# Designing a binder for ribonuclease VapC

The target is bacterial ribonuclease VapC: MIVIDSSAVVAILEREDDSALYARVIQDADDLTMSAVNAHECAVVLRRRRGPEGERILWLFLTDNGVQILPFDEEQARRASEAFGKYGKGIDAKARLNLADCAAYALAKSLSAPLLFKGDDFIHTDIEVAAR

The starting binder is: DDLLEKLKKRVDKYPESRGVLIFKTQLRMAELLKEEAEDADDDDADEKKKEYEKYIESVKEDFKKYAKENQ

This is the structural model for those sequences.
């Protein structure tokens, strides 16, 4: 089981650097999960960059790969708020997690699952990194 | 070209295989980029065509590696 941050999905769809590495992790994982917050973020990013058809491709990607989109309920909101208190932008100079990063973190911690992401946001947290 | 046709045939033959699902999505994205290039104004058309070509060449390179590993 892995949790997917929006940065990894965008990297795959836009073919950013190392997109094949993220694709391989998704191909090899048993179960794929994503916070509803991160799914929404992906949809907005693709819609802004590629219009309504780009957003359609995003939703097809999640469906085709069997990504389970999990709700962002009160428990998740509280976990994300705690994560922000530890690693949030303006609180921790190194991690600097934003609102959507905290949602991905909260889901990964609640599932005891590694997180797949692009970039340096999460490397300064205690999150387990999905193997690459 | 031959590599792109091999990829499309692999996707058609194994449409639910995890090994090809991401390629399927990226082919959809490539078609969108191609359509955007075809619909672009004269000033934008060359740039959008180059974006499409870069995208699809990158996909083909990844598929070439995938095919070698998964014969």
């Amino acid at each position: 089981m892995i949790v997917i941050d929006s940065s990894a999905v965008v990297a795959i769809l836009e073919r950013e650097d190392d997109s094949a590495l993220y694709a391989r992790v998704i191909q090899d994982a048993d179960d794929l999960t994503m916070s509803a917050v991160n799914a929404h973020e992906c949809a907005v990013v693709l819609r802004r960059r590629r219009g309504p058809e780009g957003e359609r491709i995003l939703w097809l990607f999640l469906t085709d790969n069997g990504v389970q989109i999990l709700p962002f309920d009160e428990e998740q909101a509280r976990r994300a708020s705690e994560a922000f208190g530890k690693y949030g932008k303006g609180i921790d100079a190194k991690a600097r997690l934003n609102l959507a990063d905290c949602a991905a973190y909260a889901l990964a911690k609640s599932l005891s699952a590694p997180l797949l992401f692009k970039g340096d946001d999460f490397i300064h947290t205690d999150i387990e990194v999905a193997a690459r | 070209d031959d590599l792109l046709e091999k990829l499309k045939k692999r996707v058609d033959k194994y449409p639910e295989s995890r090994g090809v699902l991401i390629f399927k999505t990226q082919l959809r994205m490539a078609e969108l980029l191609k359509e955007e290039a075809e619909d672009a104004d004269d000033d934008d058309a060359d740039e959008k065509k180059k974006e499409y070509e870069k995208y699809i060449e990158s996909v083909k390179e990844d598929f070439k590696k995938y095919a070698k590993e998964n014969q």

All structures and binding outcomes here are computed predictions, not measurements.

## I22M+L33Q+Y55Q

Is I22M+L33Q+Y55Q likely to gain or lose affinity? It is predicted to lose heavily, with no reliable bound structure. In the starting binder, I22 rests on target A23 and I26, L33 on target R50, and Y55 on target E14 and R15 while hydrogen-bonding to the target's L13 backbone. Glutamine offers less nonpolar surface, but no single mutation can be blamed.

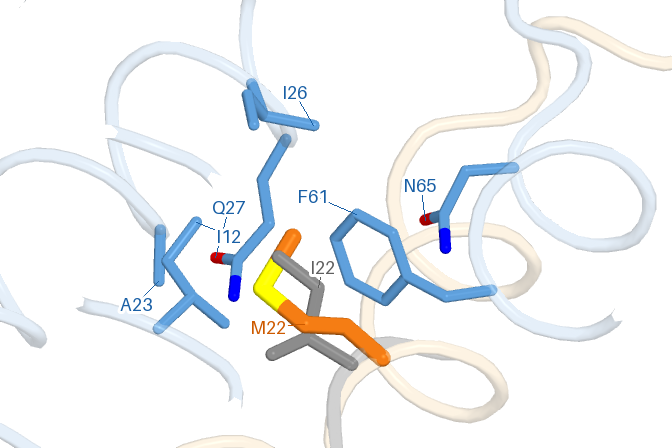
I22M near target A23 and I26, with the old side chain gray, the new one orange and target residues blue. These views use one predicted model apiece and draw its polar contacts as dashes; a bond that most other predictions lack is treated as absent in the text.

## K24L+E36Q+E69N

Would K24L+E36Q+E69N be a stronger or weaker candidate? Weaker, the prediction suggests. Neutral amides replace the acids that form salt bridges with target R50 and R24. Binder Q36 hydrogen-bonds to R50's backbone instead, while N69 makes no lasting contact. Binder position 24 also loses its faint touch on target D64.

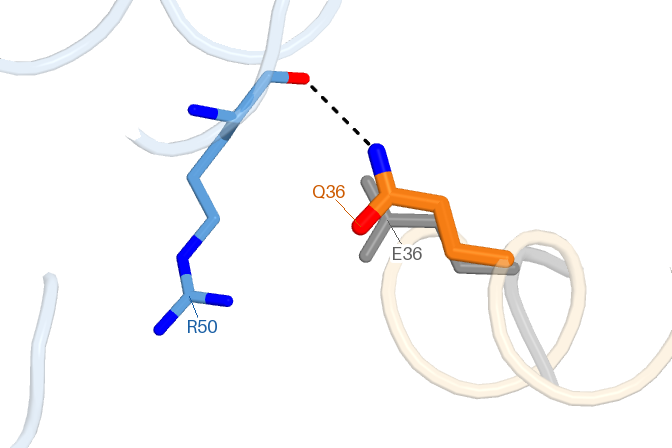
E36Q beside target R50.

## V20A+K50D+D62E

Does V20A+K50D+D62E bind better than the current lead, still the starting design? No, it is predicted to be about equal. Binder positions 20 and 50 stay off the interface. The longer E62 trades a salt bridge with target R15 for packing on target A20, so that bridge seems dispensable here.

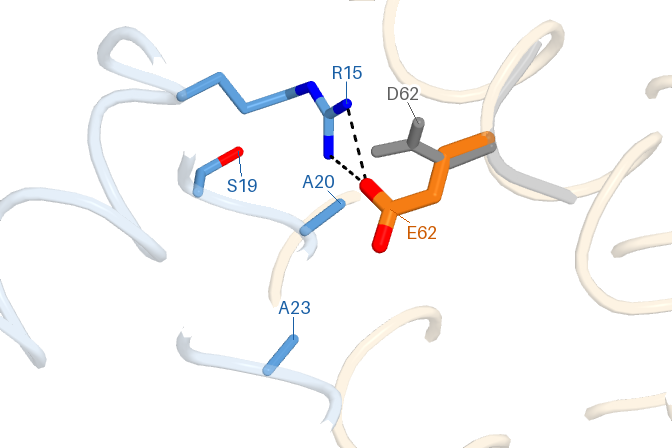
D62E near target R15 and A20.

## E36N+E69D

Is E36N+E69D a poorer binder? No, it is modelled as roughly equivalent, and the current lead stays. Both shorter side chains lose their salt bridges, to target R50 and R24 respectively. These charge pairs apparently add little, so their loss alone may not explain the earlier K24L+E36Q+E69N result.

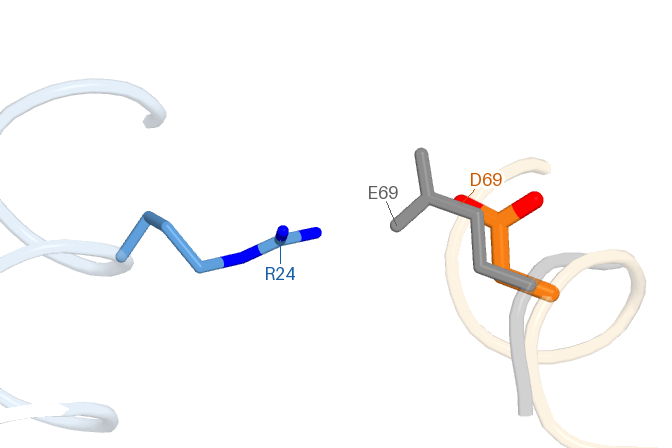
E69D beside target R24.

## R18N+E36T+Y55F

If we introduce R18N+E36T+Y55F, does binding go down? Yes, predicted binding drops sharply, and no dependable pose emerges. Binder R18 hydrogen-bonds to the target backbone at I26, A29 and D30, which short asparagine may struggle to reach. Binder F55 also lacks tyrosine's hydrogen-bonding hydroxyl, and T36 has no charge.

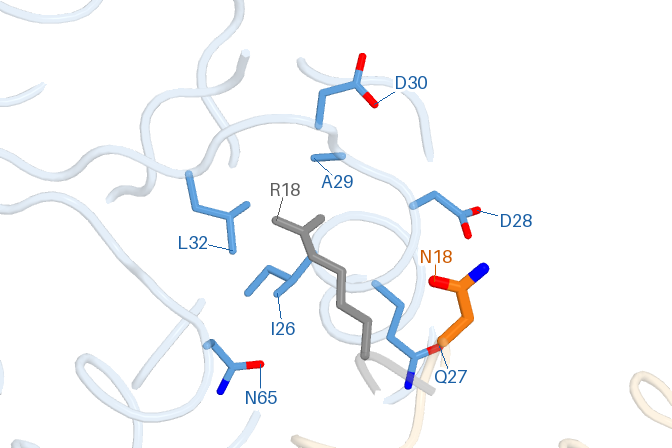
R18N laid onto the earlier pose, near target I26, A29 and D30.

## D1N+L7V+T25I

Does D1N+L7V+T25I weaken binding? Yes, in the prediction it does. Binder positions 1 and 7 make no steady target contact. The bulkier I25 packs on target L60 as well as F61, while binder R28 switches its salt bridge from target D64 to E53. Added bulk may shift the helix unfavorably.

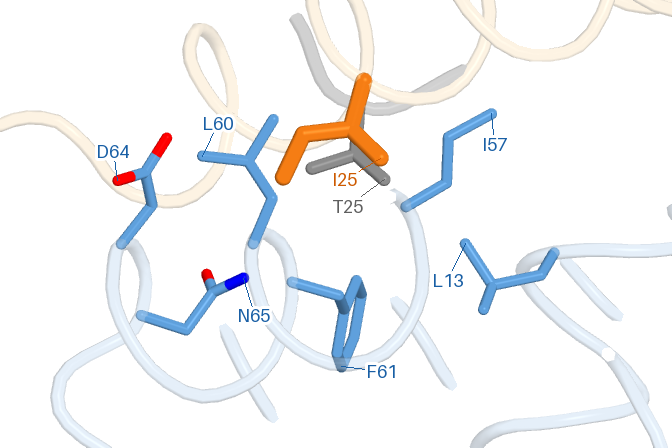
T25I beside target L60 and F61.

## G19A+E51N+D62A

Is G19A+E51N+D62A likely to gain or lose affinity? It is expected to lose. Binder A19 gains packing on target Q27, but binder positions 51 and 62 give up salt bridges to target R50 and R15. Removing both acids facing these arginines may outweigh the gain.

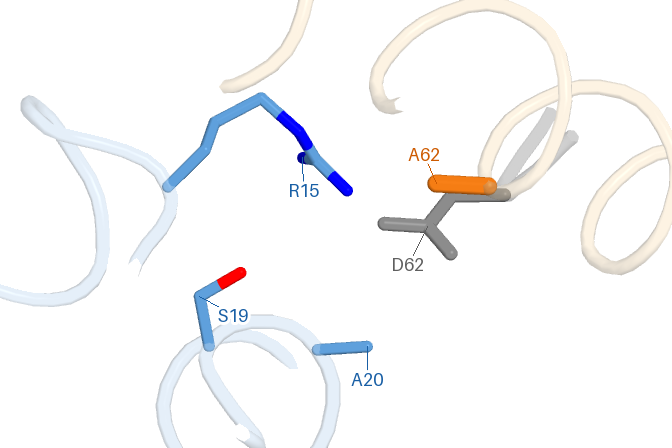
D62A near target R15.

## T25W+M29Y

Would T25W+M29Y be a stronger or weaker candidate? Much weaker, it seems, as the prediction finds no convincing complex. Binder T25 sits against target F61, and binder M29 lightly brushes target L13, I57 and their neighbors. Two large, rigid rings probably overfill this space.

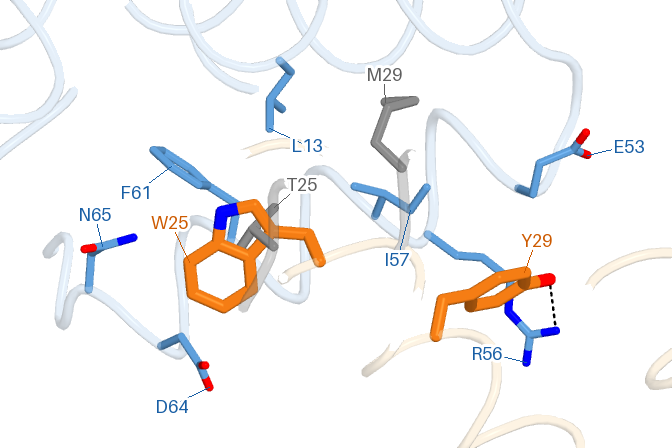
T25W+M29Y near target L13, I57 and F61.

## R18F+G19N+S58I

Does R18F+G19N+S58I bind better than the current lead? No, it is predicted to be far worse, with its placement unresolved. Phenylalanine cannot supply binder R18's hydrogen bonds, and isoleucine lacks the hydroxyl that binder S58 offers target R15. Binder N19 also adds bulk near target Q27.

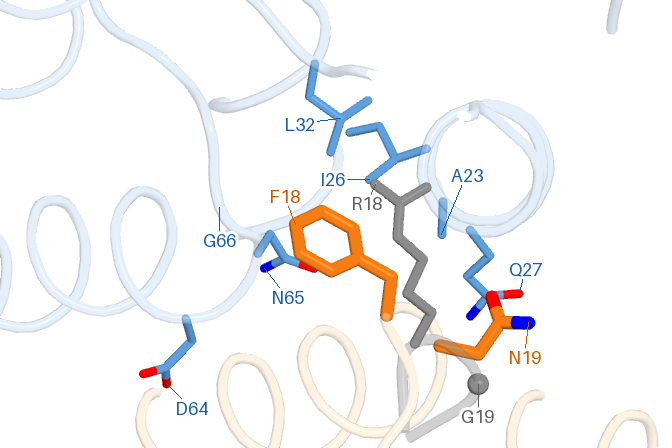
R18F+G19N laid onto the earlier pose, near target I26 and Q27.

## G19A+I22A+E69P

Is G19A+I22A+E69P a poorer binder? Yes, it is modelled as poorer. Binder I22 packs on target A23 and I26, whereas alanine only grazes A23, plausibly leaving a gap. Binder A19 merely brushes target Q27. Proline at binder position 69 removes the bridge to target R24 and may disturb the helix.

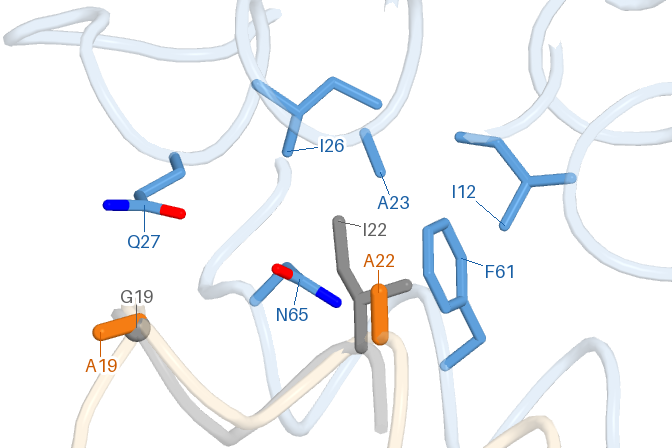
I22A and G19A near target A23, I26 and Q27.

## R18Y+E51M

If we introduce R18Y+E51M, does binding go down? Yes, the predicted drop is large, and the pose is unreliable. Tyrosine's single hydroxyl is probably a poor substitute for arginine's several hydrogen-bond donors, and binder M51 cannot form a salt bridge with target R50.

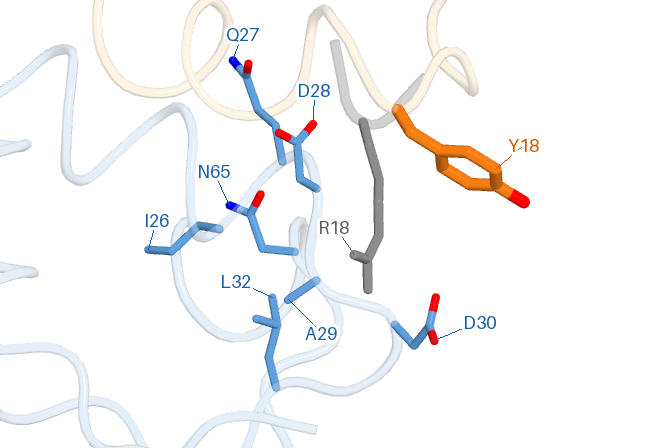
R18Y laid onto the earlier pose, near target I26, A29 and D30.

## R18Q+E69L

Does R18Q+E69L weaken binding? Yes, severely in the prediction, which settles on no trustworthy complex. Binder E69's salt bridge looked expendable earlier, so suspicion falls on R18Q. Glutamine can donate hydrogen bonds, but it is shorter than arginine and uncharged.

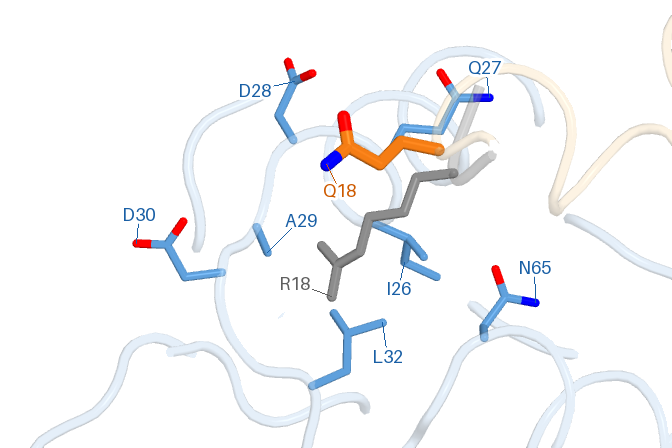
R18Q laid onto the earlier pose, near target I26, A29 and D30.

## R18Y+E36T

Is R18Y+E36T likely to gain or lose affinity? A large loss is predicted, again without a credible pose. Binder E36's bridge to target R50 also looked expendable, which points to position 18. Backbone carbonyls in that target loop may favor a long, positively charged donor.

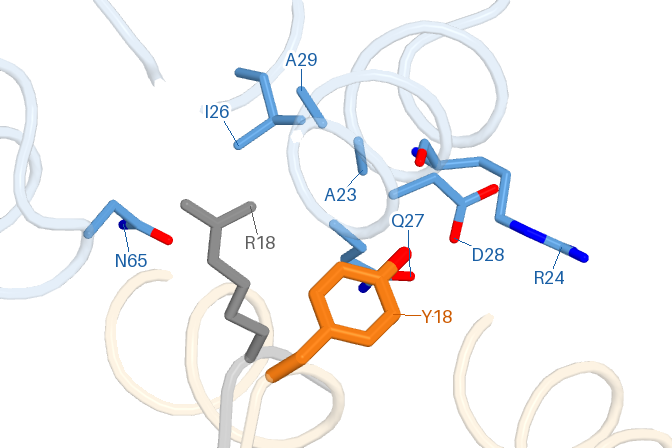
R18Y laid onto the earlier pose, near target I26, Q27 and A29.

## R18K+L21N

Would R18K+L21N be a stronger or weaker candidate? Stronger, the prediction suggests, and it becomes the current lead. Binder K18 keeps the hydrogen bonds to the target's I26 and A29 backbone, loses the one to D30, and packs on target Q27 and N65. Lysine preserves the charge and much of the reach that the other replacements lack.

Binder L21 packed on target D64 and N65. Its replacement, N21, keeps the D64 packing and hydrogen-bonds to that residue's backbone, which suits this polar edge. Either mutation could drive the gain, and both carry forward.

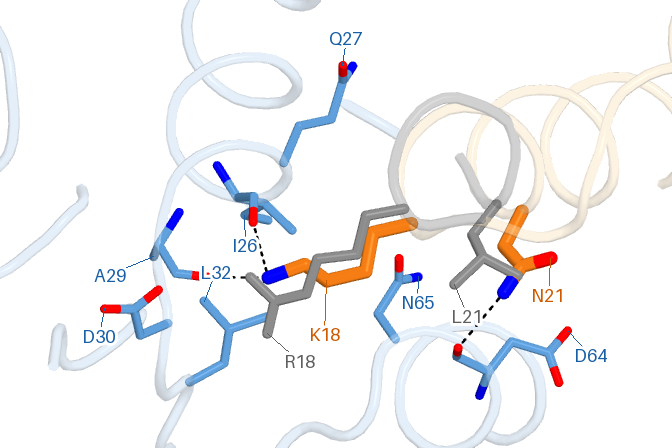
R18K+L21N near target I26, A29, D64 and N65.

## K18H+T25A

Does K18H+T25A bind better than the current lead? No, it is predicted to bind worse. Binder H18 packs on target L32 and hydrogen-bonds to the target's N65 backbone, giving up the bonds to I26 and A29. Binder A25 still packs on target F61, so the shorter, mostly neutral histidine is the likelier cause.

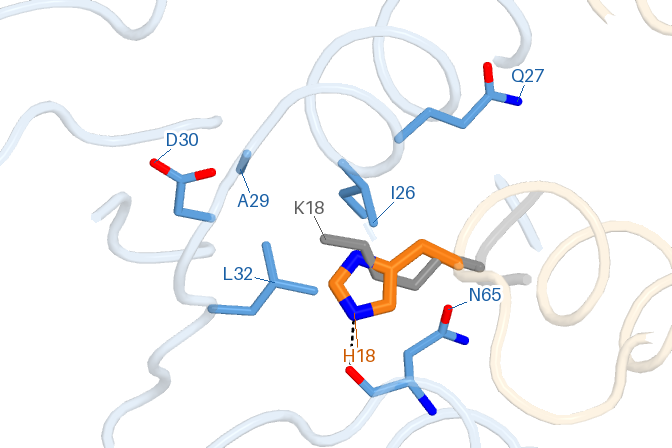
K18H near target I26, A29, L32 and N65.

## G19M+R28L

Is G19M+R28L a poorer binder? Yes, it is computed to be poorer. Binder M19 gains packing on target A23 and Q27. However, binder R28 lies across target I57 and L60, whereas leucine reaches only I57. It also removes a positive charge near target E53 and D64, which may add to the cost.

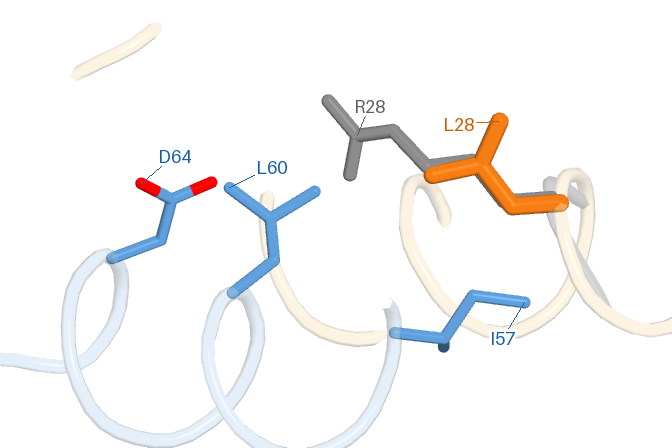
R28L near target I57, L60 and D64.

## R10E+G19M+T25A

If we introduce R10E+G19M+T25A, does binding go down? No, predicted binding goes up, and all three mutations are kept. Where glycine only grazed target Q27, binder M19 packs on target A23, R24 and Q27, and its backbone hydrogen-bonds to Q27. Binder A25 still rests on target F61, which binder I22 now reaches too. Binder position 10 stays off the interface, and binder E69 loses its bridge to target R24.

The added packing is a plausible reason, though no mutation is isolated. G19M and T25A each appeared in a weaker design, which strengthens the suspicion that R28L and K18H caused those losses.

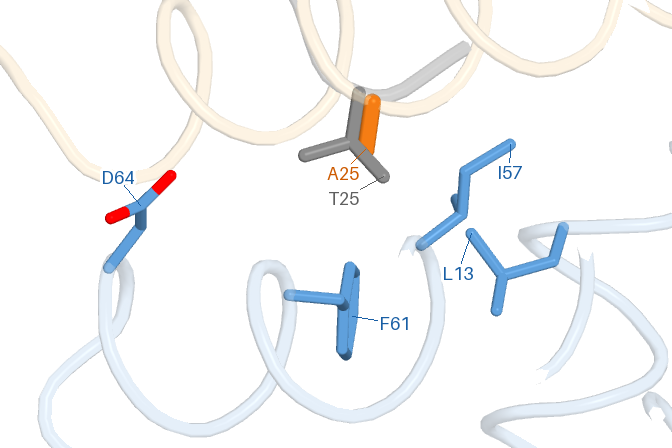
T25A near target L13, I57 and F61.

## The best design and what VapC wants

The best design carries R10E+R18K+G19M+L21N+T25A and has a confidently predicted interface that improves on the start.

Its sequence is: DDLLEKLKKEVDKYPESKMVNIFKAQLRMAELLKEEAEDADDDDADEKKKEYEKYIESVKEDFKKYAKENQ

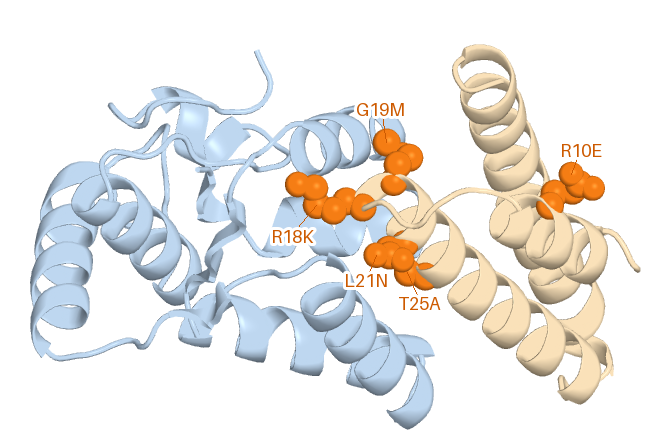
The whole final complex, with the target pale blue, the binder pale orange and side chains that differ from the start as orange spheres.

The predictions favor an interface built on the binder's second helix. Position 18 prefers lysine or arginine, long positive donors that reach the target backbone around I26 and A29. Methionine at 19 and isoleucine at 22 cover the surface around target A23, and asparagine at 21 suits the target's D64 backbone. A small residue at 25 fits against target F61, flexible M29 packs on target L13, R50 and I57, and R28 spans target I57 and L60 while pairing with D64. Binder L32 and L33 rest on target R50.

Binder Q26, Y55, S58, V59 and D62 surround target R15 with hydrogen bonds, packing and a charge pair, although none is tested alone. The salt bridges from binder positions 36, 62 and 69 appear more negotiable.

Since mutations always come in groups, the cautions are inferences. The predictions discourage aromatic or shorter neutral residues at binder position 18, bulky rings at 25 and 29, shortening 22 or 28, and removing the acids at 51 and 62 together.